Q: What is the target, and where does the binder sit on it?

A: It is an archaeal toxin of the RelE/ParE family, from a type II toxin-antitoxin system. A 93-residue helical minibinder covers a site made of target helices and neighboring strands.

Q: These are the sequences.

Target: MELVFAEHAQKELADLPPSTQALFLAHLEKIEERPQKKHMRHGIPCHVEKVTRQARIIYNTNGDRVIILHCFATHKEYEKWYNSYR

Starting binder: SEAQRRFYAEQAAALRPVLERKRARLRREGRSVRGVERRMSLQERVANGEISERTFFPAYIEAIVEAALESPSGAGPGSPFYRWLLESGLRAQ

Co-folded model of the target and the binder:
Amino acid sequence: MELVFAEHAQKELADLPPSTQALFLAHLEKIEERPQKKHMRHGIPCHVEKVTRQARIIYNTNGDRVIILHCFATHKEYEKWYNSYR
Amino acid sequence: SEAQRRFYAEQAAALRPVLERKRARLRREGRSVRGVERRMSLQERVANGEISERTFFPAYIEAIVEAALESPSGAGPGSPFYRWLLESGLRAQ
């Protein structure tokens, strides 16, 4: 699997606080190695990786790629995206 | 701080087997290990205090991005990744 970022997701990751960035990097390595099989509920065609109680990575897979779609620092940011997607 | 260095030392230790497995896989596939080895070096250096968090994070992301661009299924205009990027941008609005 290859790990790639949408341009927006790369910026979101770069804007995170340093300690949060470090936790995100660890989870990025893990999902690149073993991505989740199960999509999010309500037919959303993405996976969610919980980094902390608040922080989330949204991603999907396409062939040999794990595509990072969002890096949310807070659950509030995640909920805004989730609600706007539906 | 001491707590921050301890955190990075624990993270480096936890990620070392993950990165070593990736390196072994890339070697079996006959592919470049430069990106993985750079990530391993950066993890060790931040854990040892040789580089700061401010230096570590951008360099680590750069190593990930460079490895993806070196992939045979890299981000060309006709690739599935490019198509996915366009679709993600539409949803990100």

How do they meet?

A: The structures and binding effects here are all computed estimates, not measurements. The binder's third helix lays Phe56, Phe57, Tyr60 and Ile61 around target Leu25, while its first rests Phe7 on target Ala22 and Leu15 on target Ala26. Binder Arg21, Lys22 and Arg39 form salt bridges with the target's acidic patch of Glu29, Glu32 and Glu33. The fourth helix lies over the strands.

Q: Do the replacements R25E, R39H, I61Q and Y82W weaken binding?

A: Yes, they are predicted to. In the starting binder, Arg39 pairs with target Glu29 and Glu32, and Ile61 touches target Gln10, Leu13 and Leu25, while the other two positions make little contact. Losing a positive charge and a nonpolar side chain could both hurt, but the variant has no reliable pose to confirm that.

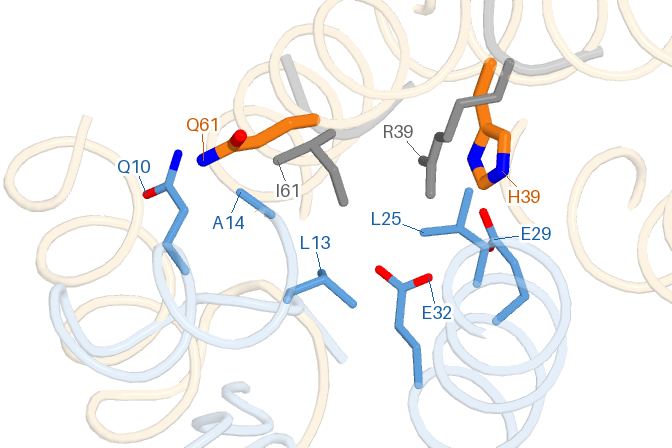
I61Q and R39H are overlaid on the earlier pose near target Leu13, Leu25, Glu29 and Glu32, with old side chains gray, new ones orange and target residues blue. These views use one predicted model apiece and draw its polar contacts as dashes; the description keeps to bonds found in a majority of the models.

Q: What is the expected effect of L15A with W84F?

A: They are expected to diminish binding. Binder Leu15 lies against target Ala26 and Glu29, and binder Trp84 against target Asn60, Asn62 and Ile67. Smaller side chains may cover these surfaces less well, though the variant cannot be placed with confidence.

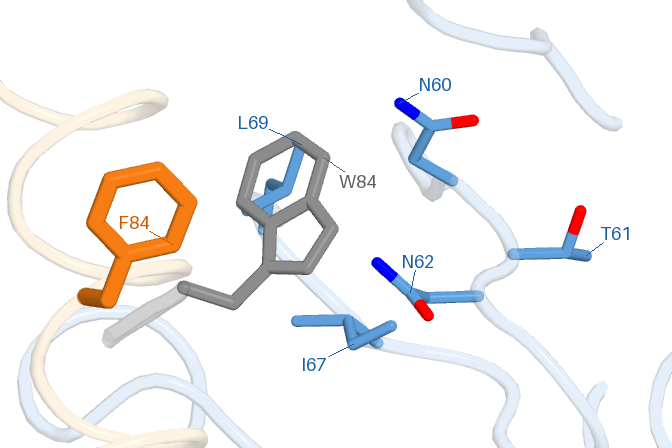
W84F is shown with target Asn60, Asn62 and Ile67.

Q: Is the variant with F57Y, G74Y, W84H and S88D predicted to strengthen or weaken binding?

A: It is predicted to weaken it, and its pose is uncertain. Binder Phe57 meets target Gln21 and Leu25, where an added hydroxyl might be awkward to bury. The binder also gives up Trp84 and a flexible loop glycine, so the cause is unresolved.

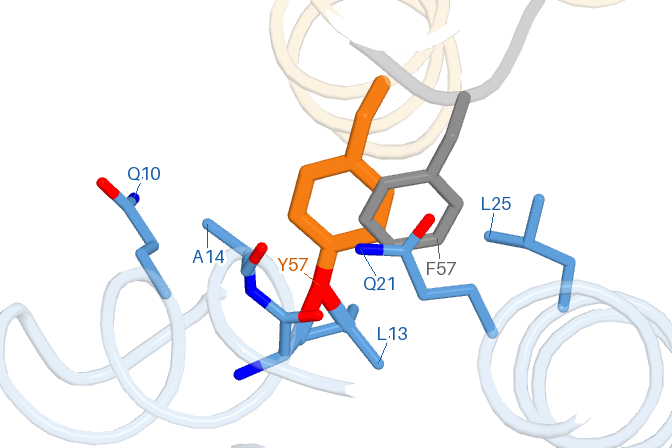
F57Y is shown with target Leu13, Gln21 and Leu25.

Q: Is V18I with F57S likely to harm binding?

A: Yes, it is likely harmful, so the starting design remains the current lead. Binder Val18, beside target Glu29, grows only a little, whereas serine removes the ring that covers target Gln21 and Leu25. That seems the greater loss, although no dependable pose emerges.

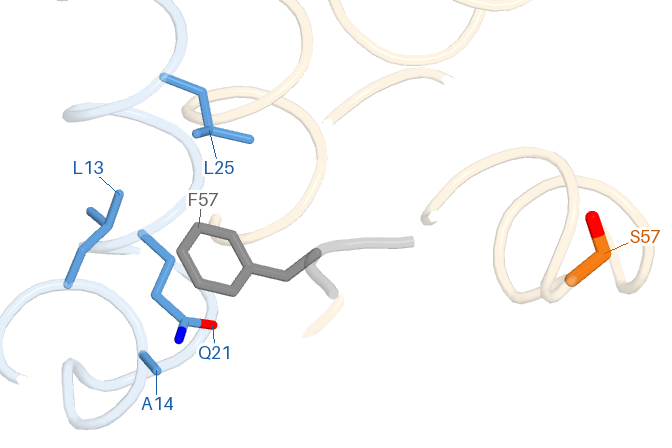
F57S is overlaid on the earlier pose beside target Gln21 and Leu25.

Q: Relative to the current lead, is the variant with L19F, P80V, W84Q and A92S a tighter or looser binder?

A: It is predicted to be much tighter and becomes the current lead. The binder shifts, and its Phe19 rests on target Glu29, which leucine only grazes. Binder Val18 reaches target Glu33, and binder Ser92 brushes target Tyr85 and Arg86. Yet binder Val80 and Gln84 hold no steady contact, and its Arg39 loses the bridge to target Glu32. These contacts do not readily explain so large a gain.

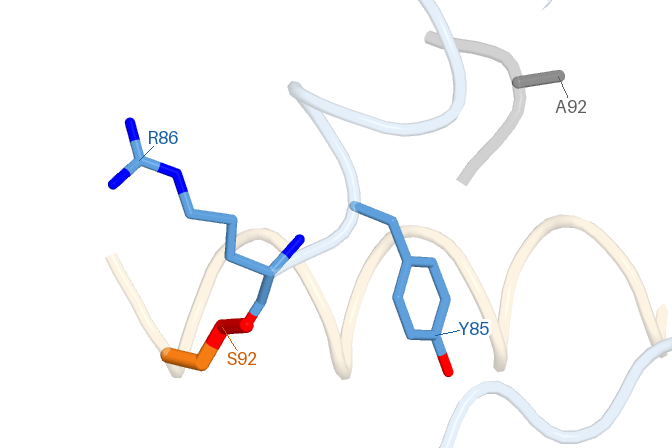
A92S is shown beside target Tyr85 and Arg86, with the old binder overlaid on the new pose.

Q: Does K22Q with F57L weaken binding?

A: Yes, the predicted loss is large. Binder Lys22 bridges to target Glu29 and Glu32 and hydrogen-bonds to the former's backbone, while neutral glutamine keeps only a contact with target Glu33. Binder Leu57 retains target Pro18 and Ala22 but loses Gln21 and Leu25 as the pose moves. Charge pairing and nonpolar packing probably both suffer.

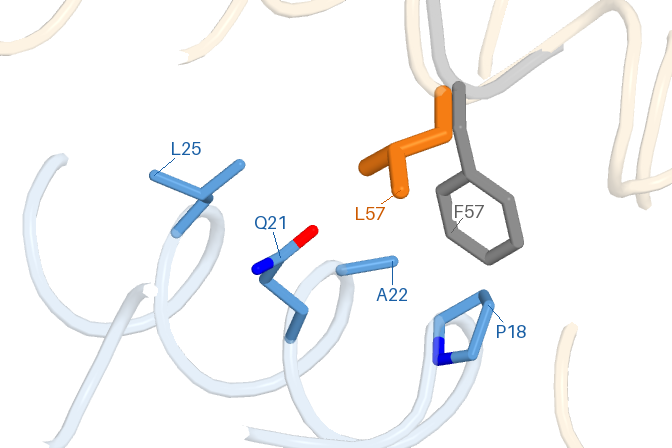
F57L is shown with target Pro18, Gln21, Ala22 and Leu25, with the old binder overlaid on the new pose.

Q: What effect is expected from F7M with F57H?

A: They are expected to diminish binding sharply. Binder Met7 touches target Ser19 instead of Ala22 and Leu23. Binder His57 gains a hydrogen bond to the backbone of target Pro18 but lets go of Gln21 and Leu25. The new bond apparently cannot make up for the lost packing.

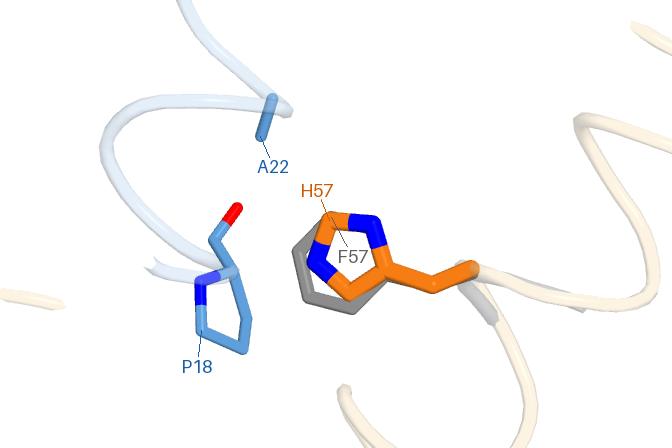
F57H is shown with target Pro18 and Ala22, with the old binder overlaid on the new pose.

Q: Is Q11M with L15H predicted to strengthen or weaken binding?

A: It is predicted to weaken it. Binder Gln11 hydrogen-bonds to the backbone of target Ala22, whereas methionine only skims target Leu23 and His27. Binder His15 keeps target Ala26 and adds His27 and Lys30, but the pose shifts and packing is lost elsewhere. A polar ring may fit here less well than leucine.

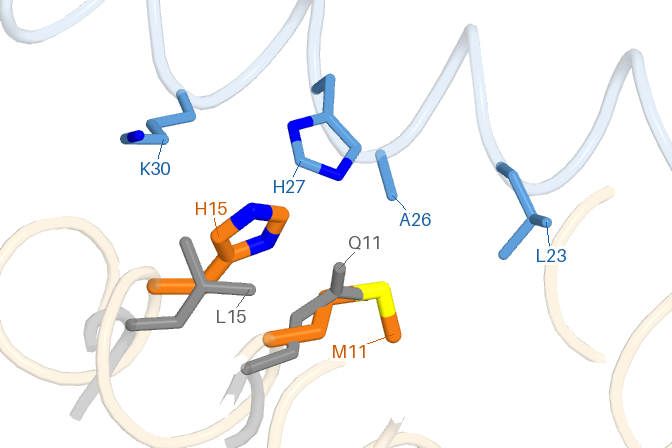
L15H and Q11M are shown with target Leu23, Ala26, His27 and Lys30, with the old binder overlaid on the new pose.

Q: Is V18I with Q43W likely to be harmful?

A: No, it is likely beneficial, and both replacements join the current lead. In the binder's second helix, Gln43 has no stable contact, but tryptophan spans target Ala22, Leu25 and Ala26, a nonpolar patch that plausibly suits a broad ring. Binder Ile18 touches target Lys30 as well as Glu33, though binder Gln11 loses its hydrogen bond. Either replacement could supply the gain.

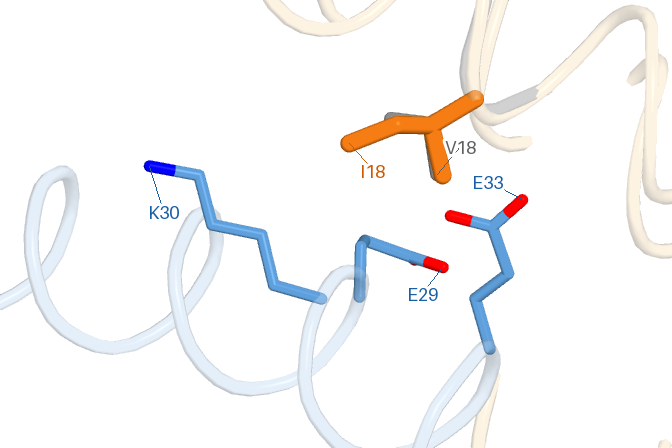
V18I is shown with target Glu29, Lys30 and Glu33.

Q: Against the current lead, is the F7I and L15K variant tighter or looser?

A: It is predicted to be far looser, with no trustworthy pose. The binder loses the Phe7 ring over target Ala22 and Leu23, and takes on a charge where its Leu15 meets target Ala26 and Glu29. Nonpolar cover may matter more here than a possible salt bridge.

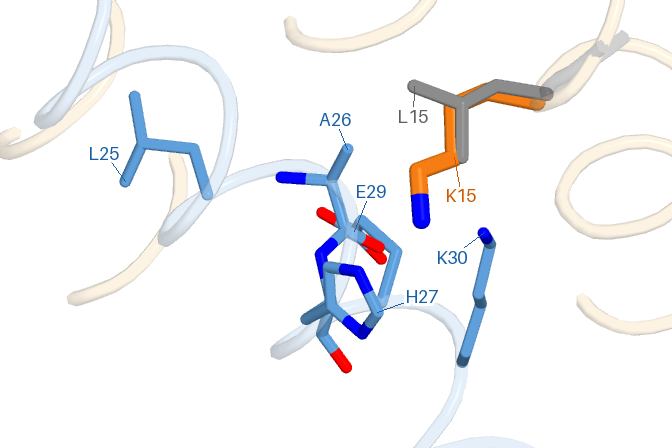
L15K is overlaid on the earlier pose near target Ala26, Glu29 and Lys30.

Q: Do F7S, R39E, E53R and S71M weaken binding?

A: Yes, severely in the prediction, which finds no convincing placement. Besides removing the binder's Phe7 ring, they reverse the charge that pairs with target Glu29 and remove the loop serine that hydrogen-bonds to target Glu2. Any of these could contribute.

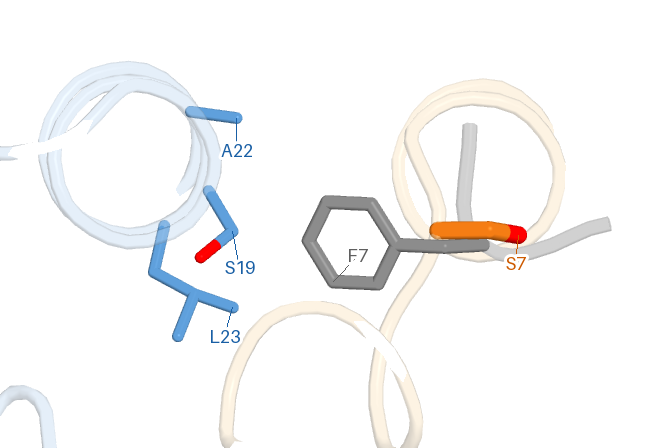
F7S is overlaid on the earlier pose near target Ser19, Ala22 and Leu23.

Q: What is the expected effect of F19I, E53D, I61M and A75E?

A: Essentially none is expected, and they are not carried forward. Binder Ile19 still meets target Glu29, and binder Met61 keeps target Phe5 and Gln10 while adding Leu13. The binder's Asp53 rests on target Pro18, and its Glu75 backbone bonds to target Arg65. Meanwhile binder Phe57 trades partners, so the changes may simply balance.

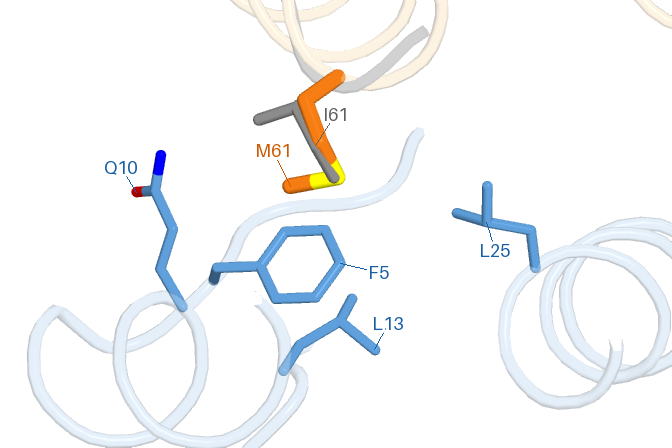
I61M is shown with target Phe5, Gln10 and Leu13.

Q: Are Y8W, K22Y, F57D and S71N predicted to strengthen or weaken binding?

A: They are predicted to weaken it greatly. The new contacts are uncertain, but tyrosine cannot reproduce the salt bridges of binder Lys22, and aspartate puts a charge where binder Phe57 covers target Pro18, Ala22 and Leu25. Both are plausible causes.

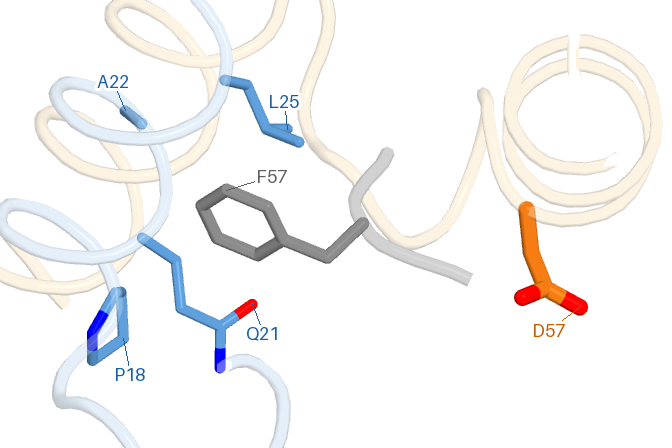
F57D is overlaid on the earlier pose near target Pro18, Gln21, Ala22 and Leu25.

Q: Is F57M with L85D likely to harm binding?

A: Yes, it is likely harmful. Binder Met57 keeps target Gln21 and Leu25 but not Pro18 and Ala22. In the fourth helix, aspartate loses the contact that binder Leu85 makes with target Leu69. The pose also moves, and binder Arg31 parts from target Glu2. Reduced nonpolar packing may be responsible.

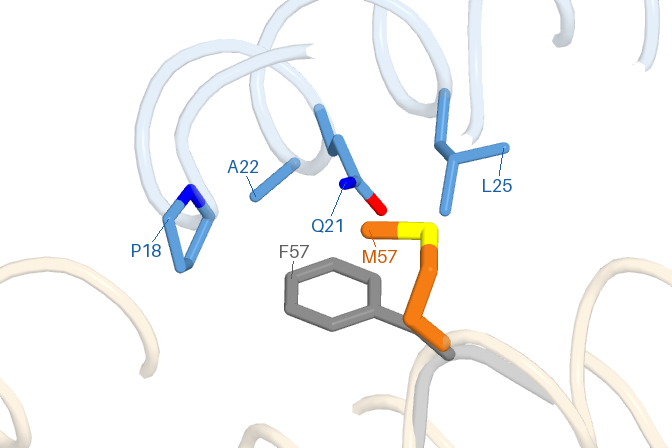
F57M is shown with target Pro18, Gln21, Ala22 and Leu25.

Q: Is the variant with I18F, R21E, A67I and F81Y tighter or looser than the current lead?

A: It is modelled as much looser. Binder Arg21 pairs with target Glu33 while lying near the like-charged Arg34, and glutamate swaps that attraction and repulsion. Binder Phe18 loses target Glu33, binder Tyr81 moves from target Ile67 to Asn62, and binder Ile61 leaves target Phe5 and Gln10. The scattered packing losses may outweigh the new contacts.

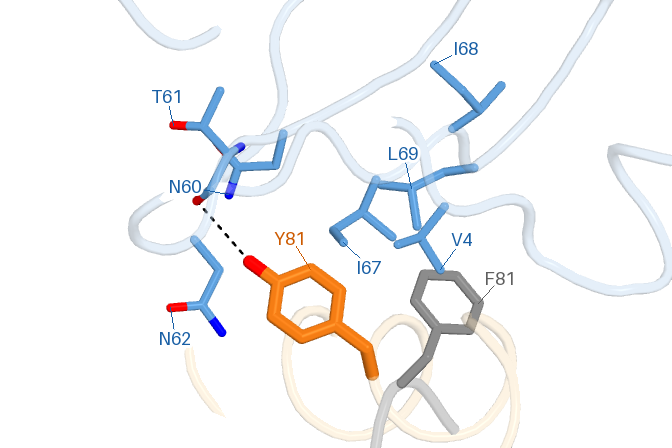
F81Y is shown with target Val4, Asn62 and Ile67.

Q: Does P58R with Q84F weaken binding?

A: No, it is predicted to strengthen it, and both are kept. Neither position touches the target steadily, before or after. Binder Phe57 moves from target Pro18 and Ala22 to Leu13 and Ala14, and binder Phe7 adds target Ser19. Removing a proline might let the third helix settle better, but the contacts leave the cause open.

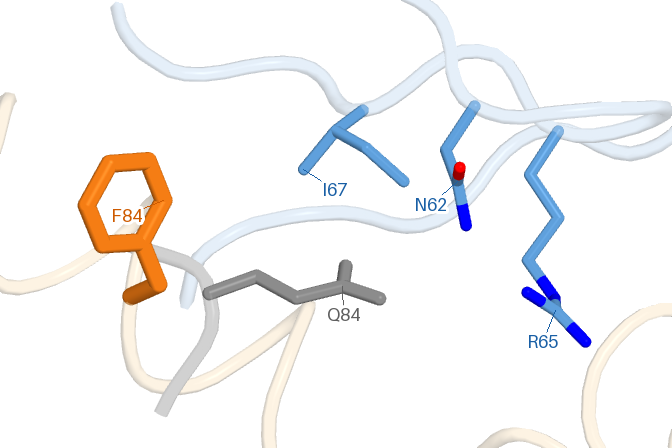
Q84F is shown with target Asn62, Arg65 and Ile67.

Q: Which design is best overall?

A: The one carrying V18I, L19F, Q43W, P58R, P80V, W84F and A92S, which is predicted to bind far better than the start and has a confidently modelled interface. V18I and W84F also appear in losing variants, so a group's result is no verdict on each member.

Final binder: SEAQRRFYAEQAAALRPIFERKRARLRREGRSVRGVERRMSLWERVANGEISERTFFRAYIEAIVEAALESPSGAGPGSVFYRFLLESGLRSQ

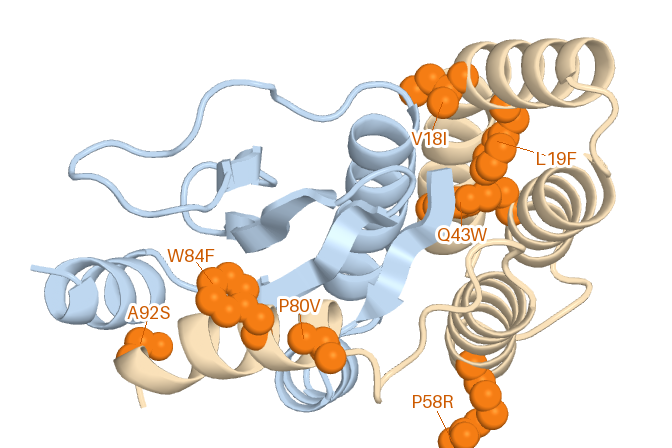
The final complex shows the target in pale blue and the binder in pale orange, with side chains that differ from the start as orange spheres.

Q: What does this target want from a binder?

A: The predictions favor nonpolar cover around target Ala22, Leu25 and Ala26, supplied by binder Leu15 and the rings of Phe7, Trp43, Phe56, Phe57 and Tyr60. They favor positive charges at binder positions 21, 22 and 39, facing target Glu29, Glu32 and Glu33, with nonpolar side chains alongside at 18 and 19. Over the target's strands, the best design places hydrophobic residues at 61, 64, 81, 82 and 85, and its Ser71 hydrogen-bonds to target Glu2.

The predictions argue against removing those positive charges or replacing binder Phe7, Leu15 or Phe57, even with other nonpolar residues. Every variant that does so fares worse, although each carries other replacements too, so the advice rests on the recurring pattern.